# Swaps in a nanobody against an Alteromonadales orphan protein

The target is an orphan protein from Alteromonadales, or possibly one domain of it: MCVLSIIQSEVVDDTNIELLQDKLNHYLCYILDGQLEKEEPHKYALPKRIELIIGHTQTDTLTNFLEQLVPILSSENISFVLKTE

The starting nanobody, numbered sequentially rather than by an antibody scheme: QVQLVESGGGLVQAGGSLRLSCAASGRTSIINLMGWYRQAPGKQRELVAAINSDGGTAYGDFVKGRFTISRGNAKNTVYLQMNSLSVEDTAVYYCAAGYIQLSPKLRVTESQFHYWGQGTQVTVSS

Folding the sequences together gives this model.
Amino acid sequence: MCVLSIIQSEVVDDTNIELLQDKLNHYLCYILDGQLEKEEPHKYALPKRIELIIGHTQTDTLTNFLEQLVPILSSENISFVLKTE
Amino acid sequence: QVQLVESGGGLVQAGGSLRLSCAASGRTSIINLMGWYRQAPGKQRELVAAINSDGGTAYGDFVKGRFTISRGNAKNTVYLQMNSLSVEDTAVYYCAAGYIQLSPKLRVTESQFHYWGQGTQVTVSS
Repeated sequence: MCVLSIIQSEVVDDTNIELLQDKLNHYLCYILDGQLEKEEPHKYALPKRIELIIGHTQTDTLTNFLEQLVPILSSENISFVLKTE
Repeated sequence: QVQLVESGGGLVQAGGSLRLSCAASGRTSIINLMGWYRQAPGKQRELVAAINSDGGTAYGDFVKGRFTISRGNAKNTVYLQMNSLSVEDTAVYYCAAGYIQLSPKLRVTESQFHYWGQGTQVTVSS
């Protein structure tokens, strides 16, 4: 399993959801645009998963975002896991 | 692994209209943000219009209702209808695309666009 982790320490709401989008898009570029394959071909051959790690309560903003996000990631065979700490 | 091809540019008289098209190909299922930027000689590239998969739109301040961005039925084509053109609109217009943008209230920065077309010249004569 090739796992890419995002740690989000702040509560995710309408004021900062774009920062999470930016981190996700950076990983998607890395996975999908050839950089991962070039740098780590062994990991590129494995199933990919993005993990979001939060230390706070999941807001409605984050919930709605994730509901839309997961099908999009699945279209590229990328799984998603939300973890709380 | 997304390619963007612009069409519809050209020479038009002031007051006239043009419709730009952009077709995306390749890994398009992940594309949720498309838009248009322009760059005039000696100026910074600036947002013209953007649209996300939910139909949310954003426009550059200079547009002032003259331009309209829309998506084709297949979701991998976007259009820019440009009306009431002036010489100030002369520039190279670039189609651009990004992955995740999931809000109807679309706030856009250039860094959200990861793929760019070659550009199409629009020239407005007086």

All structures and changes in binding described here are computed predictions, not measurements.

## D54G and G98N

What happens when the binder's D54, which grazes target Q68 from CDR2, becomes glycine, and G98, a CDR3 residue without a steady contact, becomes asparagine?

The candidate ranks better than the start and becomes the template, the design on which further swaps are made. N98 rests against target N25, while G54 has no steady partner. Binder H114 leaves N25, and binder R27 loses a hydrogen bond to the target backbone. Filling the space beside N25 may help, but so may removing the aspartate.

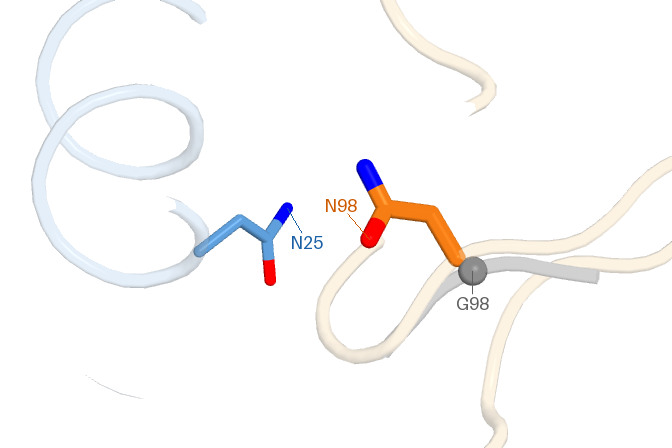
G98N is shown beside target N25, with the old residue gray, the new one orange and the target blue. The close-ups each come from a single predicted structure, whose polar contacts are dashed; a bond that most other predictions lack is treated as absent in the text.

## S29K and L102Y

Binder S29 in CDR1 hydrogen-bonds to target E76, and binder L102 in CDR3 nestles against target F65, Q68, L69 and I72. How do lysine and tyrosine fare in their places?

They rank worse, so the template stays. K29 finds no lasting contact despite the acidic E76. Y102 keeps the backbone hydrogen bond to target Q21 but loses L69 and I72, suggesting that the ring fits this largely hydrophobic patch less well than leucine.

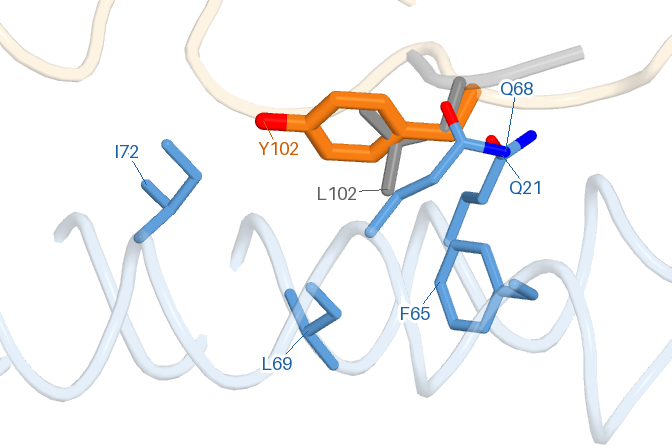
L102Y is shown with target Q21, F65, Q68, L69 and I72.

## N32R and S103A

What if binder N32 in CDR1, brushing target I72, becomes arginine, and binder S103 in CDR3, brushing target I17 and Q21, becomes alanine?

The ranking is about the same, and neither swap is kept. R32 leans on I72, while A103 meets target E18 and hydrogen-bonds to Q21 through its backbone. Binder I100 also reaches Q21. These added contacts bring no evident benefit.

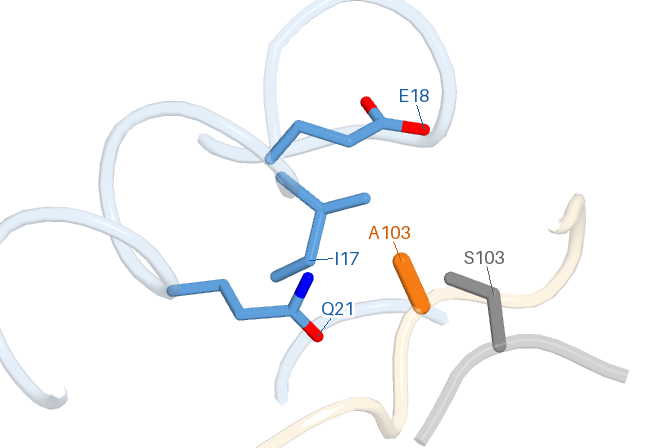
S103A appears beside target I17, E18 and Q21.

## N32S and H114R

How does the binder respond to serine at N32, which skims target I72, together with arginine at H114, a CDR3 residue lying against target C29?

This pair ranks better and enters the template. S32 has no steady contact, and R114 stays against C29. Binder R27 regains its hydrogen bond to the backbone of target L32 but sits less closely against target E76, and binder Y99 leaves C29. The restored bond may contribute, though neither swap can be credited alone.

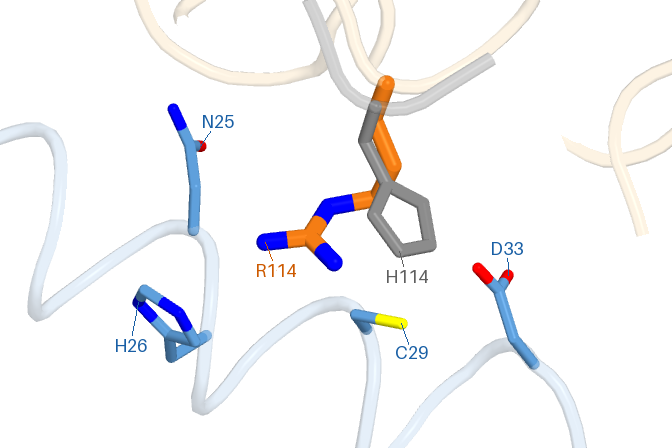
H114R is drawn with target N25, H26, C29 and D33.

## I30Y and Y115W

Binder I30 in CDR1 sits against target L32, I72 and E76, while binder Y115 in CDR3 touches and hydrogen-bonds to target D33. What do larger aromatic side chains do here?

The candidate ranks far worse and is dropped. It cannot be placed reliably on the target, so its contacts are unknown. Tyrosine may be too bulky for the isoleucine's site, and tryptophan lacks the hydroxyl that probably bonds to D33.

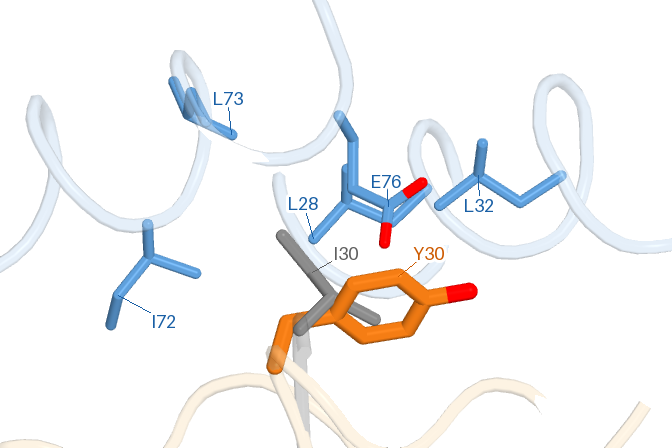
I30Y is shown with target L28, L32, I72, L73 and E76.

## Y99L and Q101Y

In the binder's CDR3, Y99 lies across target L28, L32 and D33 and hydrogen-bonds to D33, while Q101 hydrogen-bonds to target Q21. What follows from making them leucine and tyrosine?

The result ranks far worse, leaving the template unchanged. L99 retains only L28. Y101 touches target E18 and Q21 and hydrogen-bonds to E18. Binder I100 gains target N25 and I72, but binder I30 loses L32. Losing the reach and hydroxyl of Y99 plausibly outweighs the gains.

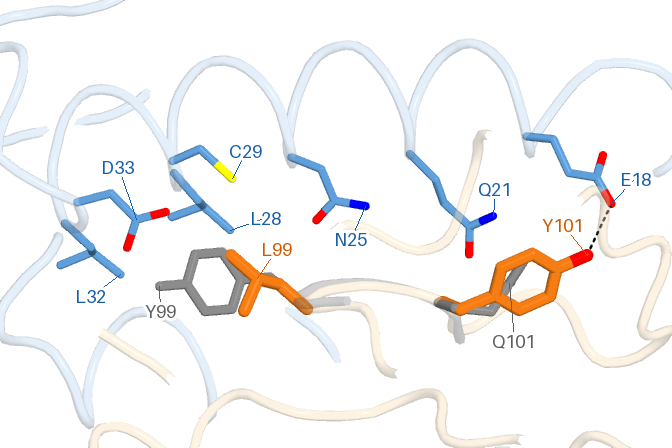
Y99L and Q101Y appear with target residues including E18, Q21, L28, L32 and D33.

## S29L and S53G

What comes of putting leucine at binder S29, which hydrogen-bonds to target E76, and glycine at binder S53, a CDR2 residue with no steady partner?

The candidate ranks better, and both swaps are carried forward. L29 gives up the hydrogen bond and settles against target S75, while G53 lightly brushes target Q68. An exposed hydrogen bond competes with water, so covering some surface with leucine may be worth more. Glycine could also let CDR2 relax.

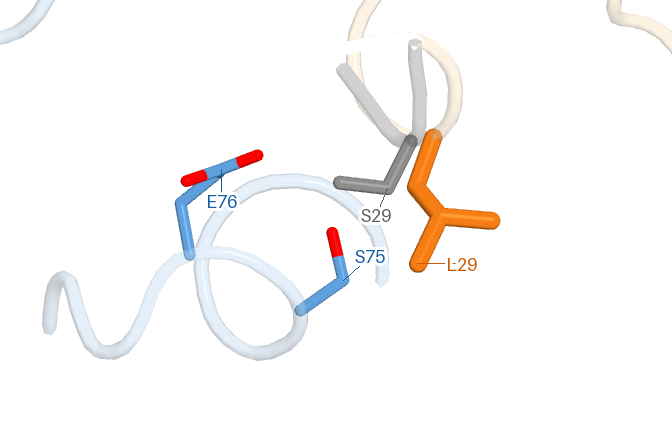
S29L is shown beside target S75 and E76.

## Y99R and L102V

Binder Y99 spans target L28, L32 and D33, and binder L102 covers target F65, Q68, L69 and I72. How do arginine and valine compare?

They rank far worse and are not adopted. R99 keeps L28 and L32 and forms a salt bridge with D33. V102 adds a backbone hydrogen bond to Q68 but loses L69 and I72, probably because it is shorter. Binder R27 also moves from target L32 and E76 to target E37 and Y44. The new polar contacts apparently do not repay the lost packing.

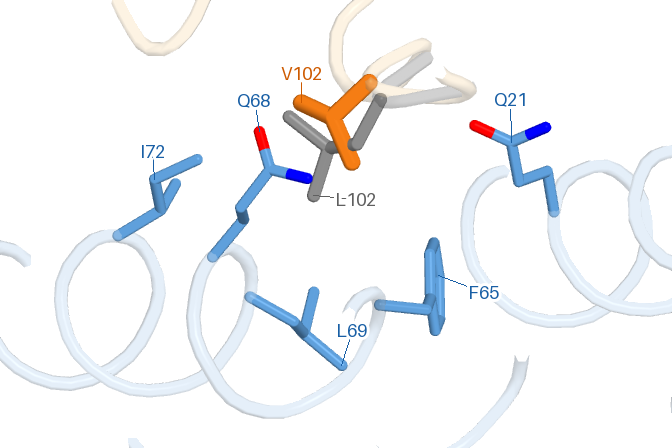
L102V is drawn among target Q21, F65, Q68, L69 and I72.

## L102N and R114G

What if binder L102, on the hydrophobic patch around target L69, becomes asparagine, and binder R114, against target C29, becomes glycine?

Ranking far worse, this candidate is set aside. No dependable bound arrangement emerges, so any explanation rests on chemistry alone. Asparagine is close to leucine in size but brings a polar amide to an oily surface, and glycine removes the side chain that meets C29.

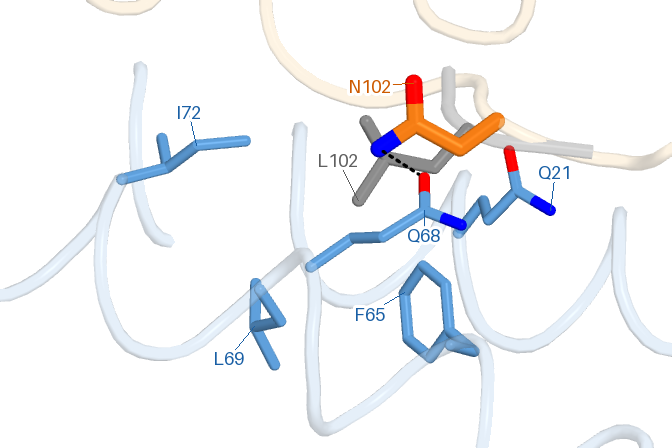
L102N is shown with target Q21, F65, Q68, L69 and I72.

## Y99F and L102F

How does phenylalanine serve at both binder Y99, which hydrogen-bonds to target D33 beside L28 and L32, and binder L102, which touches target F65, Q68, L69 and I72?

The pair ranks far worse, and the template stands. F99 holds only L28, and F102 loses L69. The tyrosine hydroxyl may anchor its ring across the target helix, although the swap at 102 could also account for the drop.

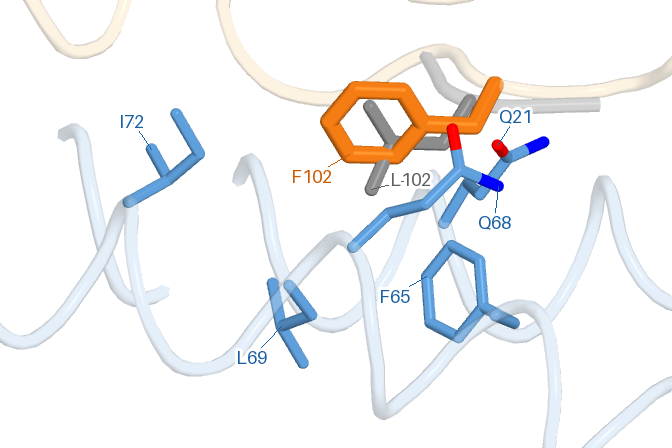
L102F appears with target Q21, F65, Q68, L69 and I72.

## L29R and L102F

What happens when binder L102, on the patch around target L69, again becomes phenylalanine, now with arginine replacing binder L29 against target S75?

This candidate also ranks far worse and is discarded. R29 still lies against S75, with no salt bridge to neighbouring E76, and F102 again misses L69. The repeated loss suggests that a flat ring cannot follow the surface as branched leucine does, though arginine may have its own cost.

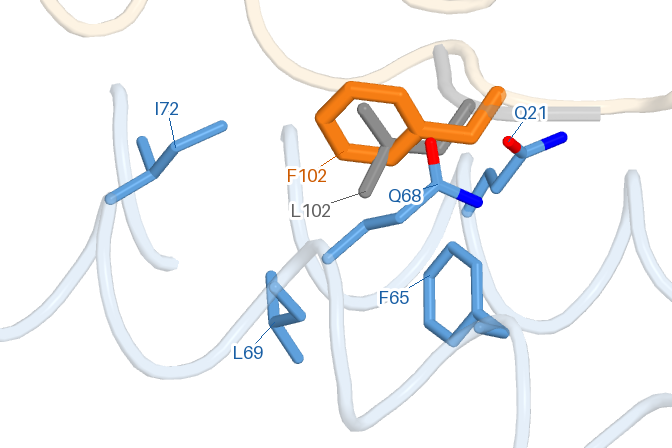
L102F is drawn beside target Q21, F65, Q68, L69 and I72.

## G54N and N98M

Binder G54 just grazes target Q68, and binder N98 rests on target N25. What do asparagine and methionine change?

The candidate ranks about level with the template, which is retained. N54 hydrogen-bonds to Q68, and M98 reaches target C29 as well as N25. Binder Y99 also meets C29, and binder R107 forms a salt bridge with target E18. The cost of ordering flexible side chains and stripping water from polar groups may cancel these gains.

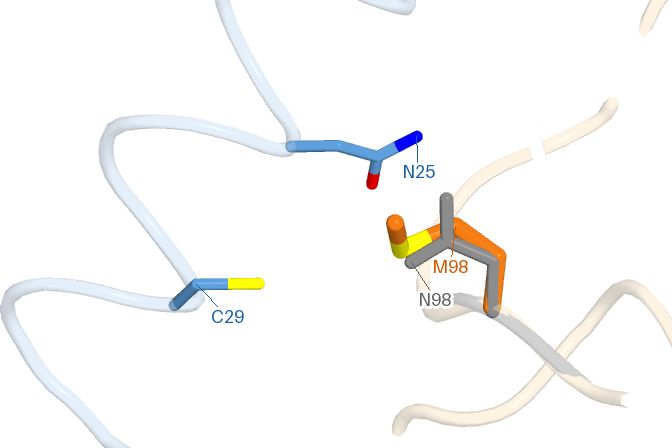
N98M is shown beside target N25 and C29.

## G54T and I100H

Binder I100 in CDR3 presses against target L28, F65 and L69, with a backbone hydrogen bond to target N25. What if it becomes histidine while binder G54, faintly touching target Q68, becomes threonine?

The design ranks far worse and goes no further. Its position on the target is too uncertain to assign contacts. A polar ring probably suits this hydrophobic site poorly, and threonine could also restrict the CDR2 backbone.

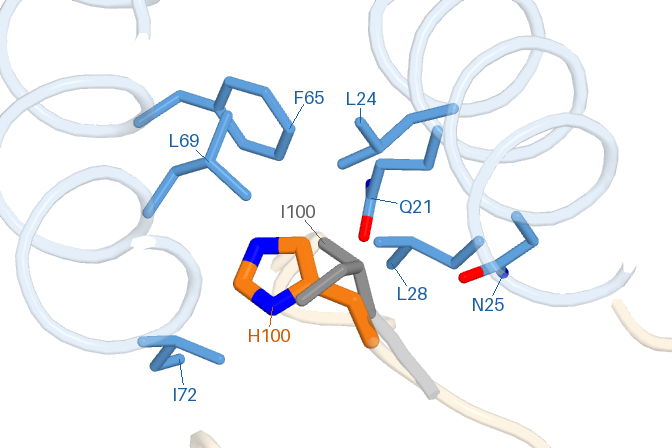
I100H appears among target residues including N25, L28, F65, L69 and I72.

## L102F and R107Q

How does phenylalanine at binder L102, over target F65, Q68, L69 and I72, combine with glutamine at binder R107, a CDR3 residue that only skims target E18?

Together they rank far worse, so neither is kept. Q107 has no steady contact, and F102 once more lacks L69. Every candidate with L102F suffers a large drop, whichever swap accompanies it, which makes phenylalanine the likely common cause.

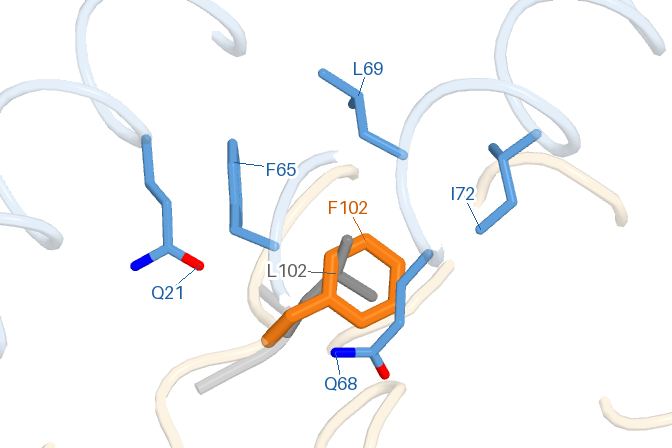
L102F is shown among target Q21, F65, Q68, L69 and I72.

## I30Y and Q101T

Binder I30 now contacts target L28, L32, I72 and E76, and binder Q101 hydrogen-bonds to target E18 and Q21. What is the effect of tyrosine and threonine there?

The candidate ranks far worse, and the template holds. Y30 keeps only I72, and T101 merely brushes Q21. Binder L29 shifts from target S75 to I72 and E76. Tyrosine may displace CDR1, while threonine seems too short to make the glutamine's hydrogen bonds.

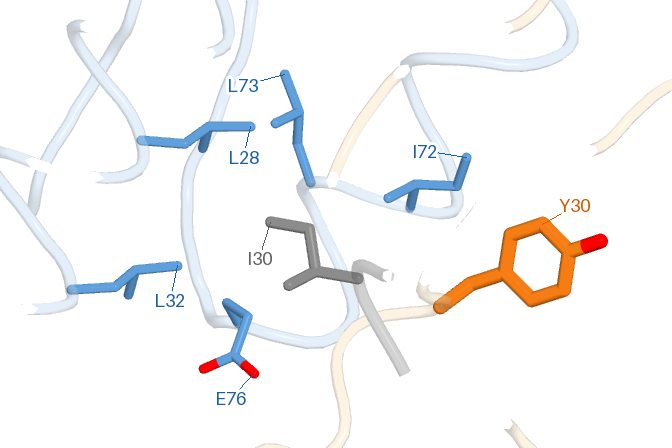
I30Y is drawn with target L28, L32, I72, L73 and E76.

## L102D and Y115W

What results when aspartate replaces binder L102 on the target's hydrophobic patch, and tryptophan replaces binder Y115, a hydrogen-bond partner of target D33?

These swaps rank far worse and are left behind. D102 hydrogen-bonds to target Q21 but keeps only F65 from the patch. W115 loses the hydrogen bond and scarcely reaches D33. Binder CDR1 loosens too, letting go of target L28 and S75. A charge on a nonpolar surface is probably costly, and the lost bond may add to that.

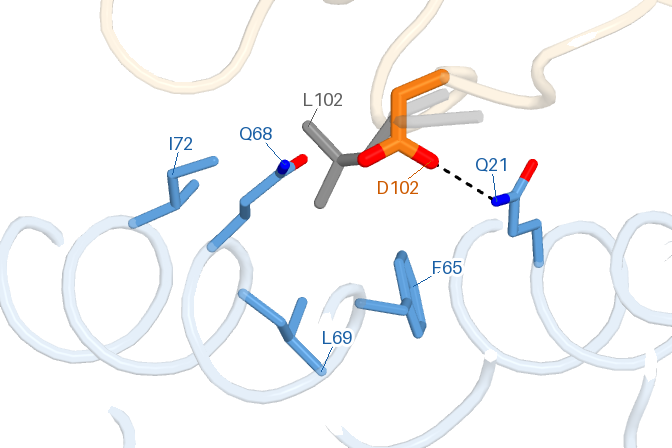
L102D appears beside target Q21, F65, Q68, L69 and I72.

## I30K and L102Y

Binder I30 touches target L28, L32, I72 and E76, and binder L102 touches target F65, Q68, L69 and I72. How does the design do with lysine and tyrosine instead?

It ranks worse and does not replace the template. K30 only grazes I72, Y102 again loses L69 and I72, and binder L29 slides from target S75 to I72 and E76. Both swaps give up hydrophobic contact, the likely reason for the decline. The contacts do not explain why candidates with tyrosine at 102 fall less than those with phenylalanine.

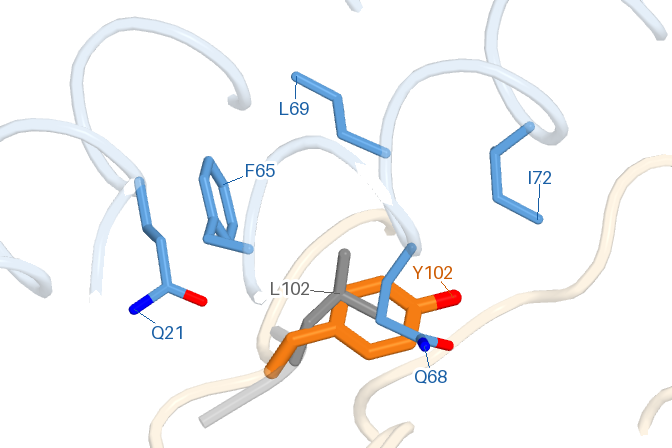
L102Y is drawn with target Q21, F65, Q68, L69 and I72.

## S29L, N32S, S53G, D54G, G98N and H114R together

The best design carries these six swaps, ranks far better than the start and has a confidently predicted interface: QVQLVESGGGLVQAGGSLRLSCAASGRTLIISLMGWYRQAPGKQRELVAAINGGGGTAYGDFVKGRFTISRGNAKNTVYLQMNSLSVEDTAVYYCAANYIQLSPKLRVTESQFRYWGQGTQVTVSS

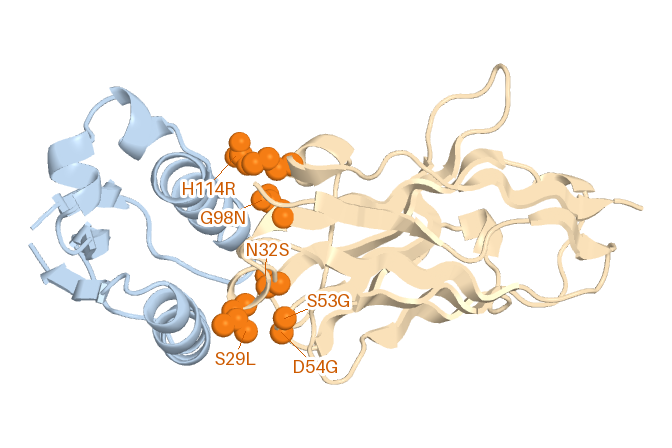
The whole final complex shows the target in pale blue and the binder in pale orange, with side chains that differ from the start as orange spheres.

## What does this target want from a binder?

The predictions favor branched aliphatic side chains on the helical surface formed by target L28, L32, F65, L69 and I72. Binder I30, I100 and L102 supply them, and every candidate that changes one ranks worse, though always alongside a second swap. The case is strongest for leucine at 102, where no replacement with a reliable structure keeps target L69.

Around this core, they favor well-placed polar groups. Binder Y99 and Y115 hydrogen-bond to target D33, binder Q101 and S103 to target E18, and the CDR3 backbone to target Q21 and N25. Binder R27 pairs with target E76.

The predicted gains come at the edges, with binder L29 on target S75, N98 on target N25 and R114 on target C29. Each arrives with a smaller residue at binder position 53, 54 or 32, which may share the credit.

The predictions argue against aromatic, polar or charged replacements for the aliphatic core, against shortening L102, and against giving up the tyrosines at target D33. Extra contacts alone do not ensure a better rank, especially when core packing is lost in exchange.